# Mutating a nanobody against glucose-1-phosphate thymidylyltransferase

The target is glucose-1-phosphate thymidylyltransferase from Chloroflexota: MFAPNDFFDLSNFEHRVIFEDPRVRNVWDVLKLIDDYLNAILEPQILGQVDPRAYLIGEQIYIAPGARVEAGAYITGPTYIGAGSVVRHGAYIRGKALVGQNCVVGHDTEVKNAIFLNDAKAGHFAYVGDSILGNKVNLGAGTKLANFKLRGTEIRLRIDGKIIPTGLRKFGAILGDDVSLGCNTVCNPGALVGPRSGAHALSLISGYHSAESLIKNQRT

The starting nanobody binder, numbered sequentially rather than by an antibody scheme: QVQLQESGGGLVQAGGSLRLSCAASGRTSSIFRSGWFRQAPGKEREFVATILVVLGRIYYTDSVKGRFTISRDNAKNTVYLQMNSLKPDDTAVYYCAAETLLTKDYSNPELFDYWGQGTQVTVSS

Modelled complex:
Amino acid sequence: MFAPNDFFDLSNFEHRVIFEDPRVRNVWDVLKLIDDYLNAILEPQILGQVDPRAYLIGEQIYIAPGARVEAGAYITGPTYIGAGSVVRHGAYIRGKALVGQNCVVGHDTEVKNAIFLNDAKAGHFAYVGDSILGNKVNLGAGTKLANFKLRGTEIRLRIDGKIIPTGLRKFGAILGDDVSLGCNTVCNPGALVGPRSGAHALSLISGYHSAESLIKNQRT
Amino acid sequence: QVQLQESGGGLVQAGGSLRLSCAASGRTSSIFRSGWFRQAPGKEREFVATILVVLGRIYYTDSVKGRFTISRDNAKNTVYLQMNSLKPDDTAVYYCAAETLLTKDYSNPELFDYWGQGTQVTVSS
């Protein structure tokens, strides 16, 4: 029902095969495959520019040519940082991180179990857990993609009056290509935002939003 | 969803060379790993060489190291096996295989979900 191609142009994504796995029925199914995928492909290599004051913890870390890791960044594996991407001062990558080309994992941004497609930016104080950021996604400063319900139950999606079980207890957001979220946006667990959509600062995003949506604060 | 077609098999004298080709069609973007397996009469299918599509990591069974070279042409969705210095023990049906599951094991035939029909390679002394 929600195929990866409904959210992303995968033609230039180096790791597009993860989305083609037979276990992927809906786009969020990929979130269960990131760890397996990284373990299957990783050859630990540091080919980019890593400041000696960055912390690379463990052996399952790949830093591609042209990537940069600034002083004070903290990275645990399994983690893949693609060509031209930058991991800025104070970024905290907690593993199961698959970062594409020319991305920004910015100052004090925290990432775990997530995919950044190409040119995606989480530039300032973001939380990106159990999520997929499409090509050219921009997260305004302080954006949080909440990935866990208060009671810890399965995340279920309500779409067009139907309840869709995800099989996931942790699921942040799927943000399609060219989504731009204003500063201090919060996504509730399981948010699905179609490509070229936007949200104003301080928005609360829940559920499914089709392509080219403008999402506003829920004030009445 | 993936179809695989081998070519290039045949009869060759010991010490000779052959190049096998495997053209993939259909949903080729789903291929995670490609490779070659072989089966000699009365034996089980054995791993020969595999290549991981994303990073190009290559594995060979010990008996072919230094003699066989696997390669992939991404534009043509074709995998090759260059076989040099062939020995009678290399005589087998050679199968092209593809894995679409994201597994670490590069050599277990049970994890490869698509197969070609096979091409016979016969090495005479």
């Amino acid at each position: 029902m929600f195929a990866p191609n409904d959210f992303f142009d995968l033609s230039n994504f180096e790791h597009r095969v993860i989305f083609e796995d037979p276990r992927v029925r809906n786009v969020w199914d990929v979130l269960k495959l990131i760890d397996d995928y990284l373990n299957a492909i990783l050859e630990p290599q540091i080919l980019g520019q890593v400041d000696p004051r960055a912390y690379l913890i463990g052996e399952q870390i790949y830093i591609a040519p042209g990537a940069r890791v600034e002083a004070g960044a903290y990275i645990t594996g399994p983690t893949y940082i693609g060509a031209g991407s930058v991991v800025r001062h104070g970024a905290y990558i907690r593993g199961k991180a698959l970062v594409g080309q020319n991305c920004v994992v910015g100052h004090d941004t925290e990432v775990k179990n997530a995919i950044f497609l190409n040119d995606a930016k989480a530039g300032h104080f973001a939380y990106v857990g159990d999520s997929i950021l499409g090509n050219k996604v921009n997260l305004g400063a302080g954006t949080k993609l909440a990935n866990f319900k208060l009671r810890g139950t399965e995340i279920r999606l309500r779409i067009d009056g139907k309840i869709i079980p995800t099989g996931l207890r942790k699921f942040g957001a799927i943000l399609g290509d060219d989504v731009s979220l204003g500063c201090n946006t919060v996504c509730n667990p399981g948010a699905l935002v179609g490509p070229r959509s936007g949200a104003h600062a301080l928005s609360l995003i829940s559920g499914y939003h089709s392509a080219e949506s403008l999402i506003k604060n829920q004030r009445t | 969803q993936v179809q695989l077609q081998e070519s290039g098999g045949g009869l060759v004298q010991a010490g000779g060379s052959l190049r096998l080709s495997c053209a993939a069609s259909g949903r080729t973007s789903s291929i995670f790993r490609s490779g070659w397996f072989r089966q000699a009469p009365g034996k089980e299918r054995e791993f020969v060489a595999t290549i991981l599509v994303v990073l190009g990591r290559i594995y060979y069974t010990d008996s072919v190291k230094g003699r066989f070279t696997i390669s992939r042409d991404n534009a043509k969705n074709t995998v090759y096996l260059q076989m040099n210095s062939l020995k009678p023990d290399d005589t087998a049906v050679y199968y092209c295989a593809a894995e679409t599951l994201l597994t670490k094991d590069y050599s277990n035939p049970e994890l490869f979900d698509y197969w070609g029909q096979g091409t016979q390679v016969t090495v005479s002394s």

All structures and binding changes here are computed predictions, not measurements.

1. Q: Binder L52 in CDR2 rests against target I41, and T103 in CDR3 grazes target A40. Is predicted binding preserved, improved or reduced after mutating L to V at position 52 and T to Y at position 103?

A: Preserved, and the starting design remains the parent sequence. V52 still meets target I41, and Y103 only grazes A40, so neither seems to change the fit much.

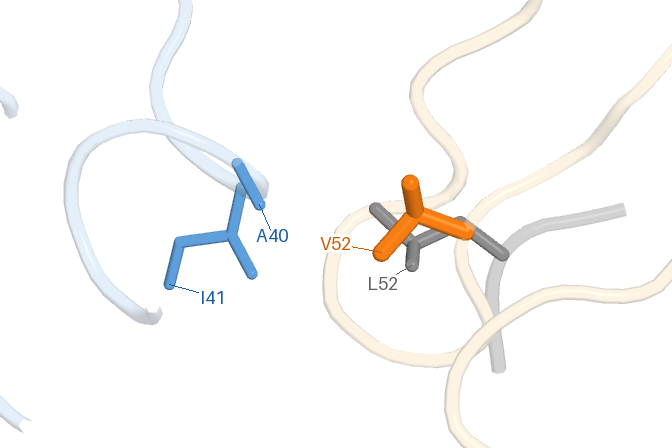
L to V at position 52 beside target A40 and I41, with the old side chain gray, the new one orange and target residues blue. Dashes in these pictures mark polar contacts in a single prediction; the discussion ignores those that don't recur across predictions.

2. Q: In CDR1, R27 forms a salt bridge with target E20, which S30 also touches. With R to N at position 27 and S to Y at position 30, is the variant predicted to bind less or more avidly than the parent sequence?

A: Far less avidly. Y30 touches target E20, but N27 has no lasting contact. Losing the charge pair is a likely cause, though the bulky tyrosine may contribute.

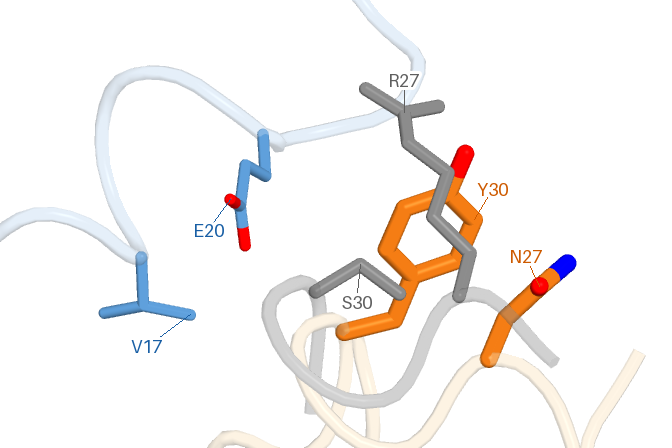
R to N at position 27 and S to Y at position 30, with target V17 and E20.

3. Q: Binder L52 lies against target I41. What is the predicted effect of L to W at position 52 on complex formation?

A: It is strongly disfavoured. No reliable bound arrangement emerges, so the new contacts are unknown. The broad indole ring may be too large for this spot.

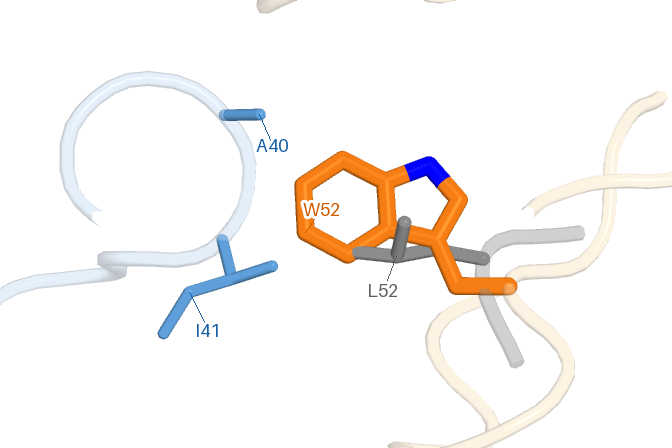
L to W at position 52, with target A40 and I41.

4. Q: In CDR3, L101 touches target P22. L102 nestles among target I18, D21, L33 and Y37, and its backbone hydrogen-bonds to D21. What is the predicted consequence of L to N at position 101 with L to E at position 102?

A: Decline. The drop is large, and the binder's placement becomes uncertain. Both mutations remove hydrophobic surface, and E102 would bring negative charge near target D21; either change could be responsible.

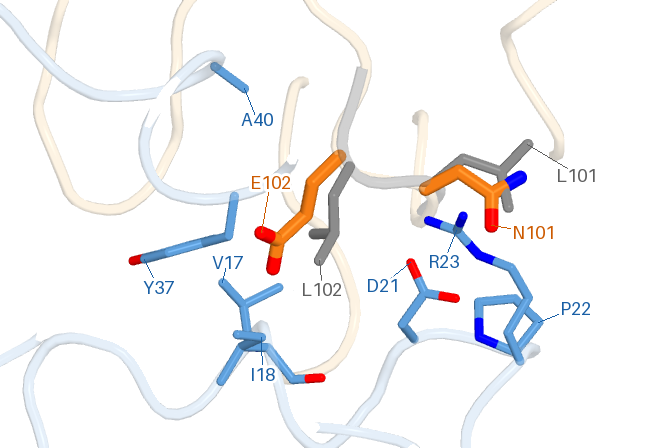
L to N at position 101 and L to E at position 102, overlaid on the parent sequence's pose, with target I18, D21, P22 and Y37.

5. Q: Binder L55 in CDR2 leans on target Y80, and T100 in CDR3 on target P22. Is L to Q at position 55 with T to L at position 100 predicted to strengthen or weaken binding?

A: Weaken it. Both contacts survive, and Q55 adds a hydrogen bond to target Y80, but binder R57 loses its salt bridge to target E43. That loss may outweigh the new bond.

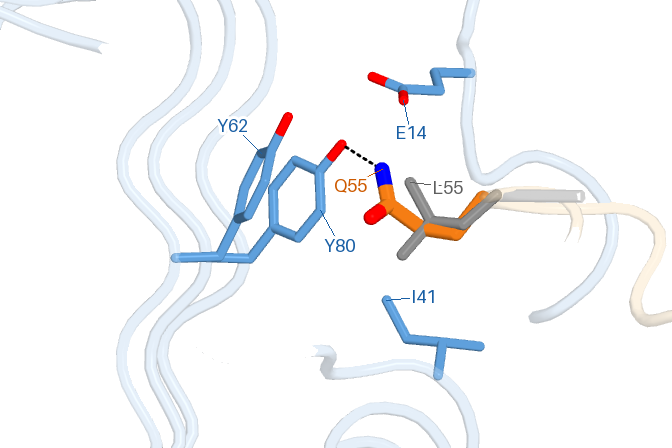
L to Q at position 55, with target I41, Y62 and Y80.

6. Q: Binder R27 pairs with target E20. R57 in CDR2 pairs with target E43 and hydrogen-bonds to the backbone of target I41 and L42. If R to K at position 27 and R to V at position 57 were the only differences from the parent sequence, would predicted binding stay the same?

A: No, it would decrease. K27 keeps its salt bridge, while V57 merely touches target E43. Valine has neither charge nor side-chain hydrogen-bond donors, making it the likelier cause.

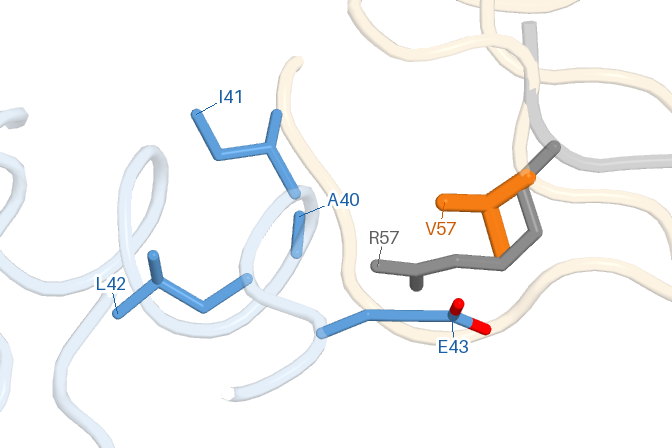
R to V at position 57, with target I41, L42 and E43.

7. Q: Binder I31 in CDR1 just brushes target V17. Does I to V at position 31 preserve, improve or reduce predicted binding?

A: It preserves it, and the parent sequence stays. V31 is equally peripheral, so the missing carbon probably matters little.

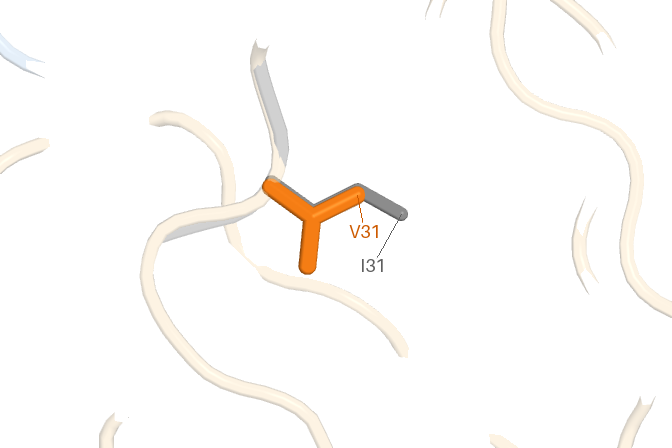
I to V at position 31, with no target residue near enough to draw.

8. Q: Binder L52 contacts target I41. Is the variant with L to Y at position 52 expected to bind less or more avidly than the parent sequence?

A: About equally avidly, so it is not kept. Y52 lies against target A40 instead, and binder R57 trades its bond to the target I41 backbone for bonds to N39 and A40. The site seems to adjust to a single ring more readily than to tryptophan's two.

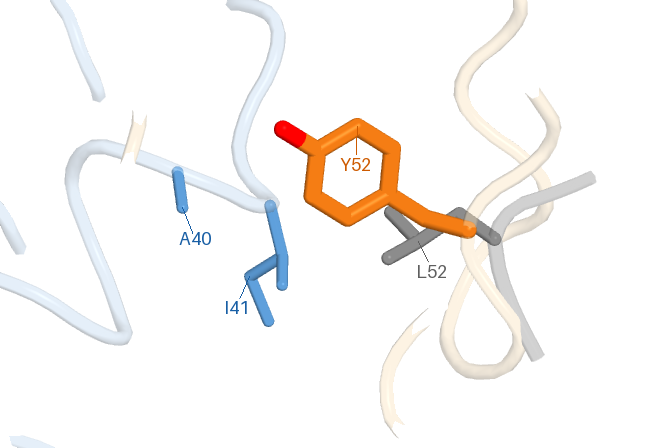
L to Y at position 52, with target A40 and I41.

9. Q: Binder L101 sits against target P22. What does L to V at position 101 do to predicted complex formation?

A: It favours it, and this variant becomes the parent sequence. V101 still touches target P22, and binder R57 loses a hydrogen bond to the target I41 backbone. The contacts do not explain the gain.

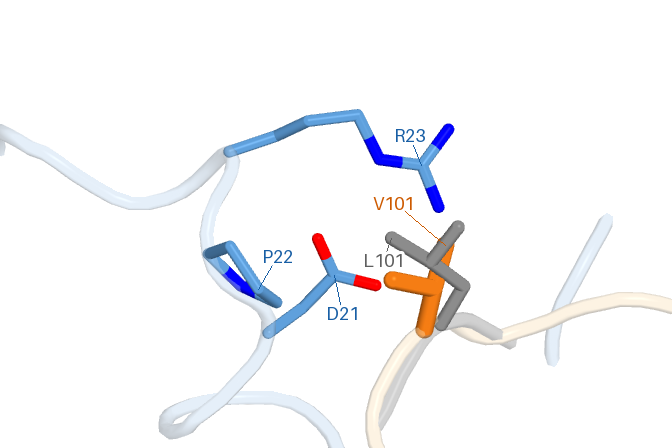
L to V at position 101, with target D21, P22 and R23.

10. Q: In CDR3, E99 has no lasting target contact and T103 skims target A40. Which word describes the predicted consequence of E to Q at position 99 with T to S at position 103?

A: Improvement. Both mutations enter the parent sequence, although their contacts are unchanged. Removing a negative charge might suit this acidic target surface, but neither mutation is tested alone.

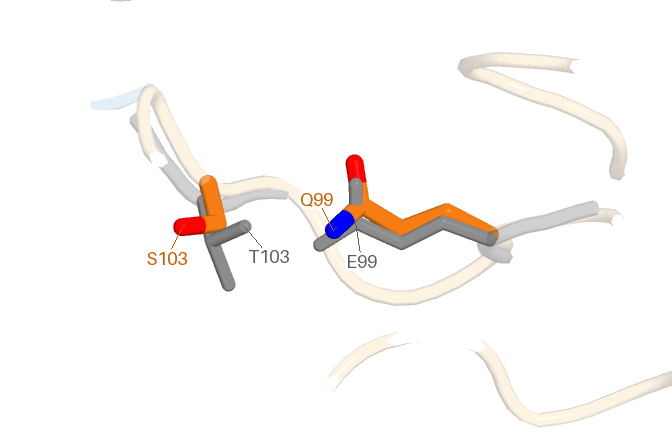
E to Q at position 99 and T to S at position 103, with no target residue near enough to draw.

11. Q: Binder S103 skims target A40. Is S to L at position 103 predicted to strengthen or weaken binding?

A: Weaken it. L103 gains no contact, and the backbone of binder L102 loses a hydrogen bond it makes to target R23 in the parent sequence. Leucine may nudge the loop, though size alone is a poor explanation, since the earlier variant with Y103 holds level.

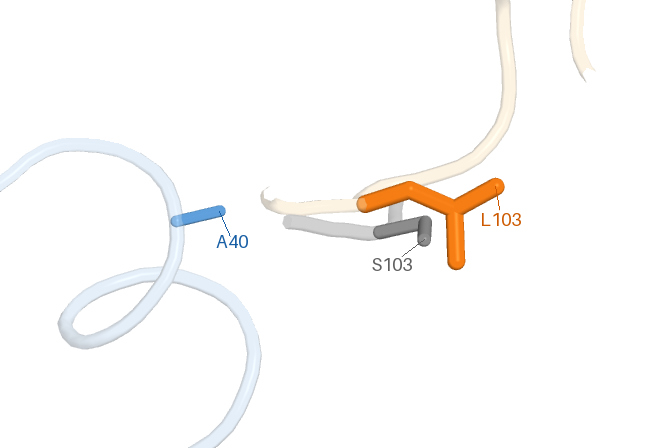
S to L at position 103, with target A40.

12. Q: Binder V101 touches target P22. L102 sits among target I18, D21, L33 and Y37, with backbone hydrogen bonds to D21 and R23. With only V to L at position 101 and L to F at position 102, would predicted binding stay the same?

A: Yes, roughly, and the parent sequence stands. L101 loses contact. F102 reaches target V17 and keeps I18, D21 and Y37, but gives up L33 and both hydrogen bonds. Since valine earlier outperforms leucine at 101, F102 may be offsetting that reversal.

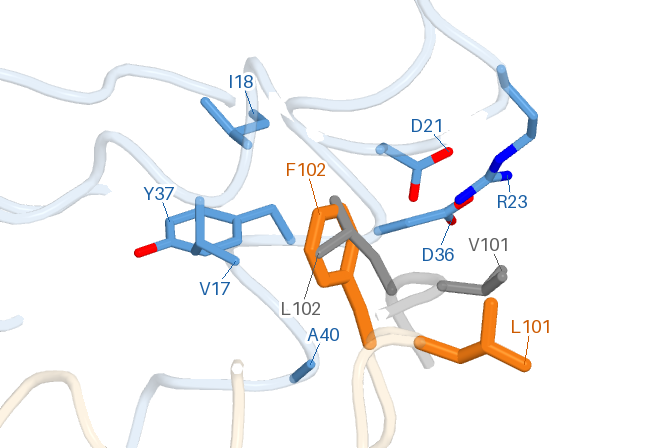
V to L at position 101 and L to F at position 102, with target V17, I18, D21 and Y37.

13. Q: Binder R27 forms a salt bridge with target E20, and S30 now only grazes target V17 and E20. Is predicted binding preserved, improved or reduced by R to S at position 27 with S to Y at position 30?

A: Greatly reduced. S27 loses contact, Y30 lies against target E20, and CDR3 lets go of target P22 and I18. The broken salt bridge is again the suspect, but both variants lacking it also carry Y30.

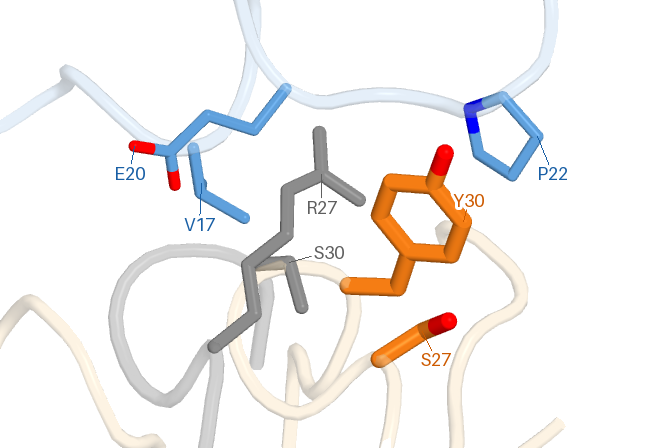
R to S at position 27 and S to Y at position 30, with target V17, E20 and P22.

14. Q: Binder L55 now spans target I41, Y62 and Y80, and K104 in CDR3 touches target A40. With L to V at position 55 and K to R at position 104, is the variant predicted to bind less or more avidly?

A: Less avidly. R104 adds target N39, but V55 keeps only I41, and binder R57 loses its salt bridge to target E43. Valine may be too short to reach the tyrosines, although R104 could share the blame.

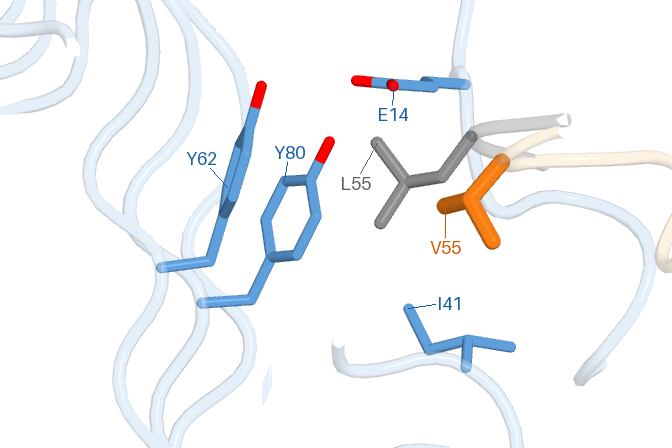
L to V at position 55, with target I41, Y62 and Y80.

15. Q: Binder F32 in CDR1 covers target V17, Y37, A40 and I41, while L102 contacts target I18, D21, L33, Y37 and, through its backbone, R23. What is the predicted effect on complex formation of F to L at position 32 with L to F at position 102?

A: It is favoured, and both mutations are kept. L32 touches only target Y37, while F102 lies against I18, D21, L33, D36 and Y37. Binder R27 and R33 gain hydrogen bonds to the backbone of target E20 and A40, respectively. The smaller residue at 32 may make room for the ring at 102, but neither mutation is isolated.

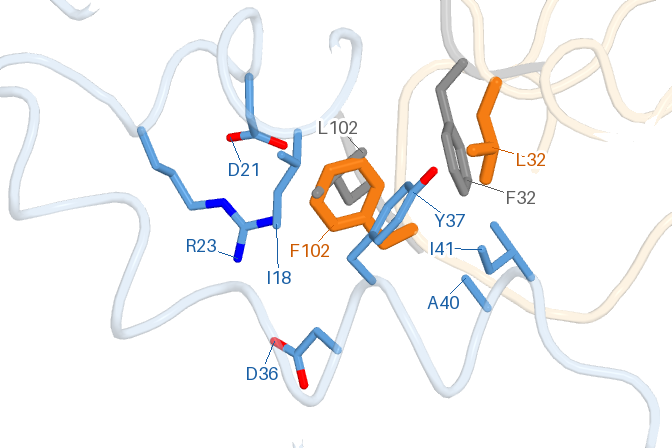
F to L at position 32 and L to F at position 102, with target I18, D21, D36, Y37 and I41.

Variant 15 is the best overall, with a confidently modelled interface and far better predicted binding than the start. It carries L32, Q99, V101, F102 and S103: QVQLQESGGGLVQAGGSLRLSCAASGRTSSILRSGWFRQAPGKEREFVATILVVLGRIYYTDSVKGRFTISRDNAKNTVYLQMNSLKPDDTAVYYCAAQTVFSKDYSNPELFDYWGQGTQVTVSS

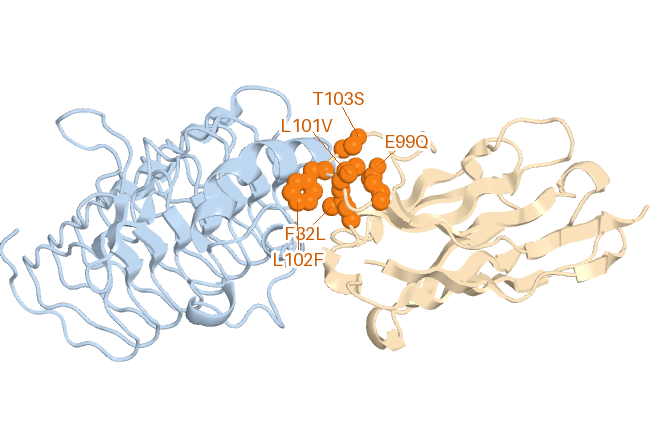
The final complex, with the target pale blue, the binder pale orange and the mutated side chains as orange spheres.

Against this target, the predictions favour a hydrophobic core supported by charge pairs. Binder position 102 suits leucine or phenylalanine against target I18, L33 and Y37, with F102 doing best alongside L32. Binder R27 and R57 supply positive charge to target E20 and E43, and every variant that loses either salt bridge fares worse.

In CDR2, the predictions support keeping L55 against target Y80, while position 52 tolerates leucine, valine or tyrosine near target A40 and I41. In CDR3, they prefer valine to leucine at 101 and favour Q99 with S103, for reasons the contacts leave open. They argue against W52, L103, the polar pair N101 and E102, and an uncharged residue at 27 combined with Y30.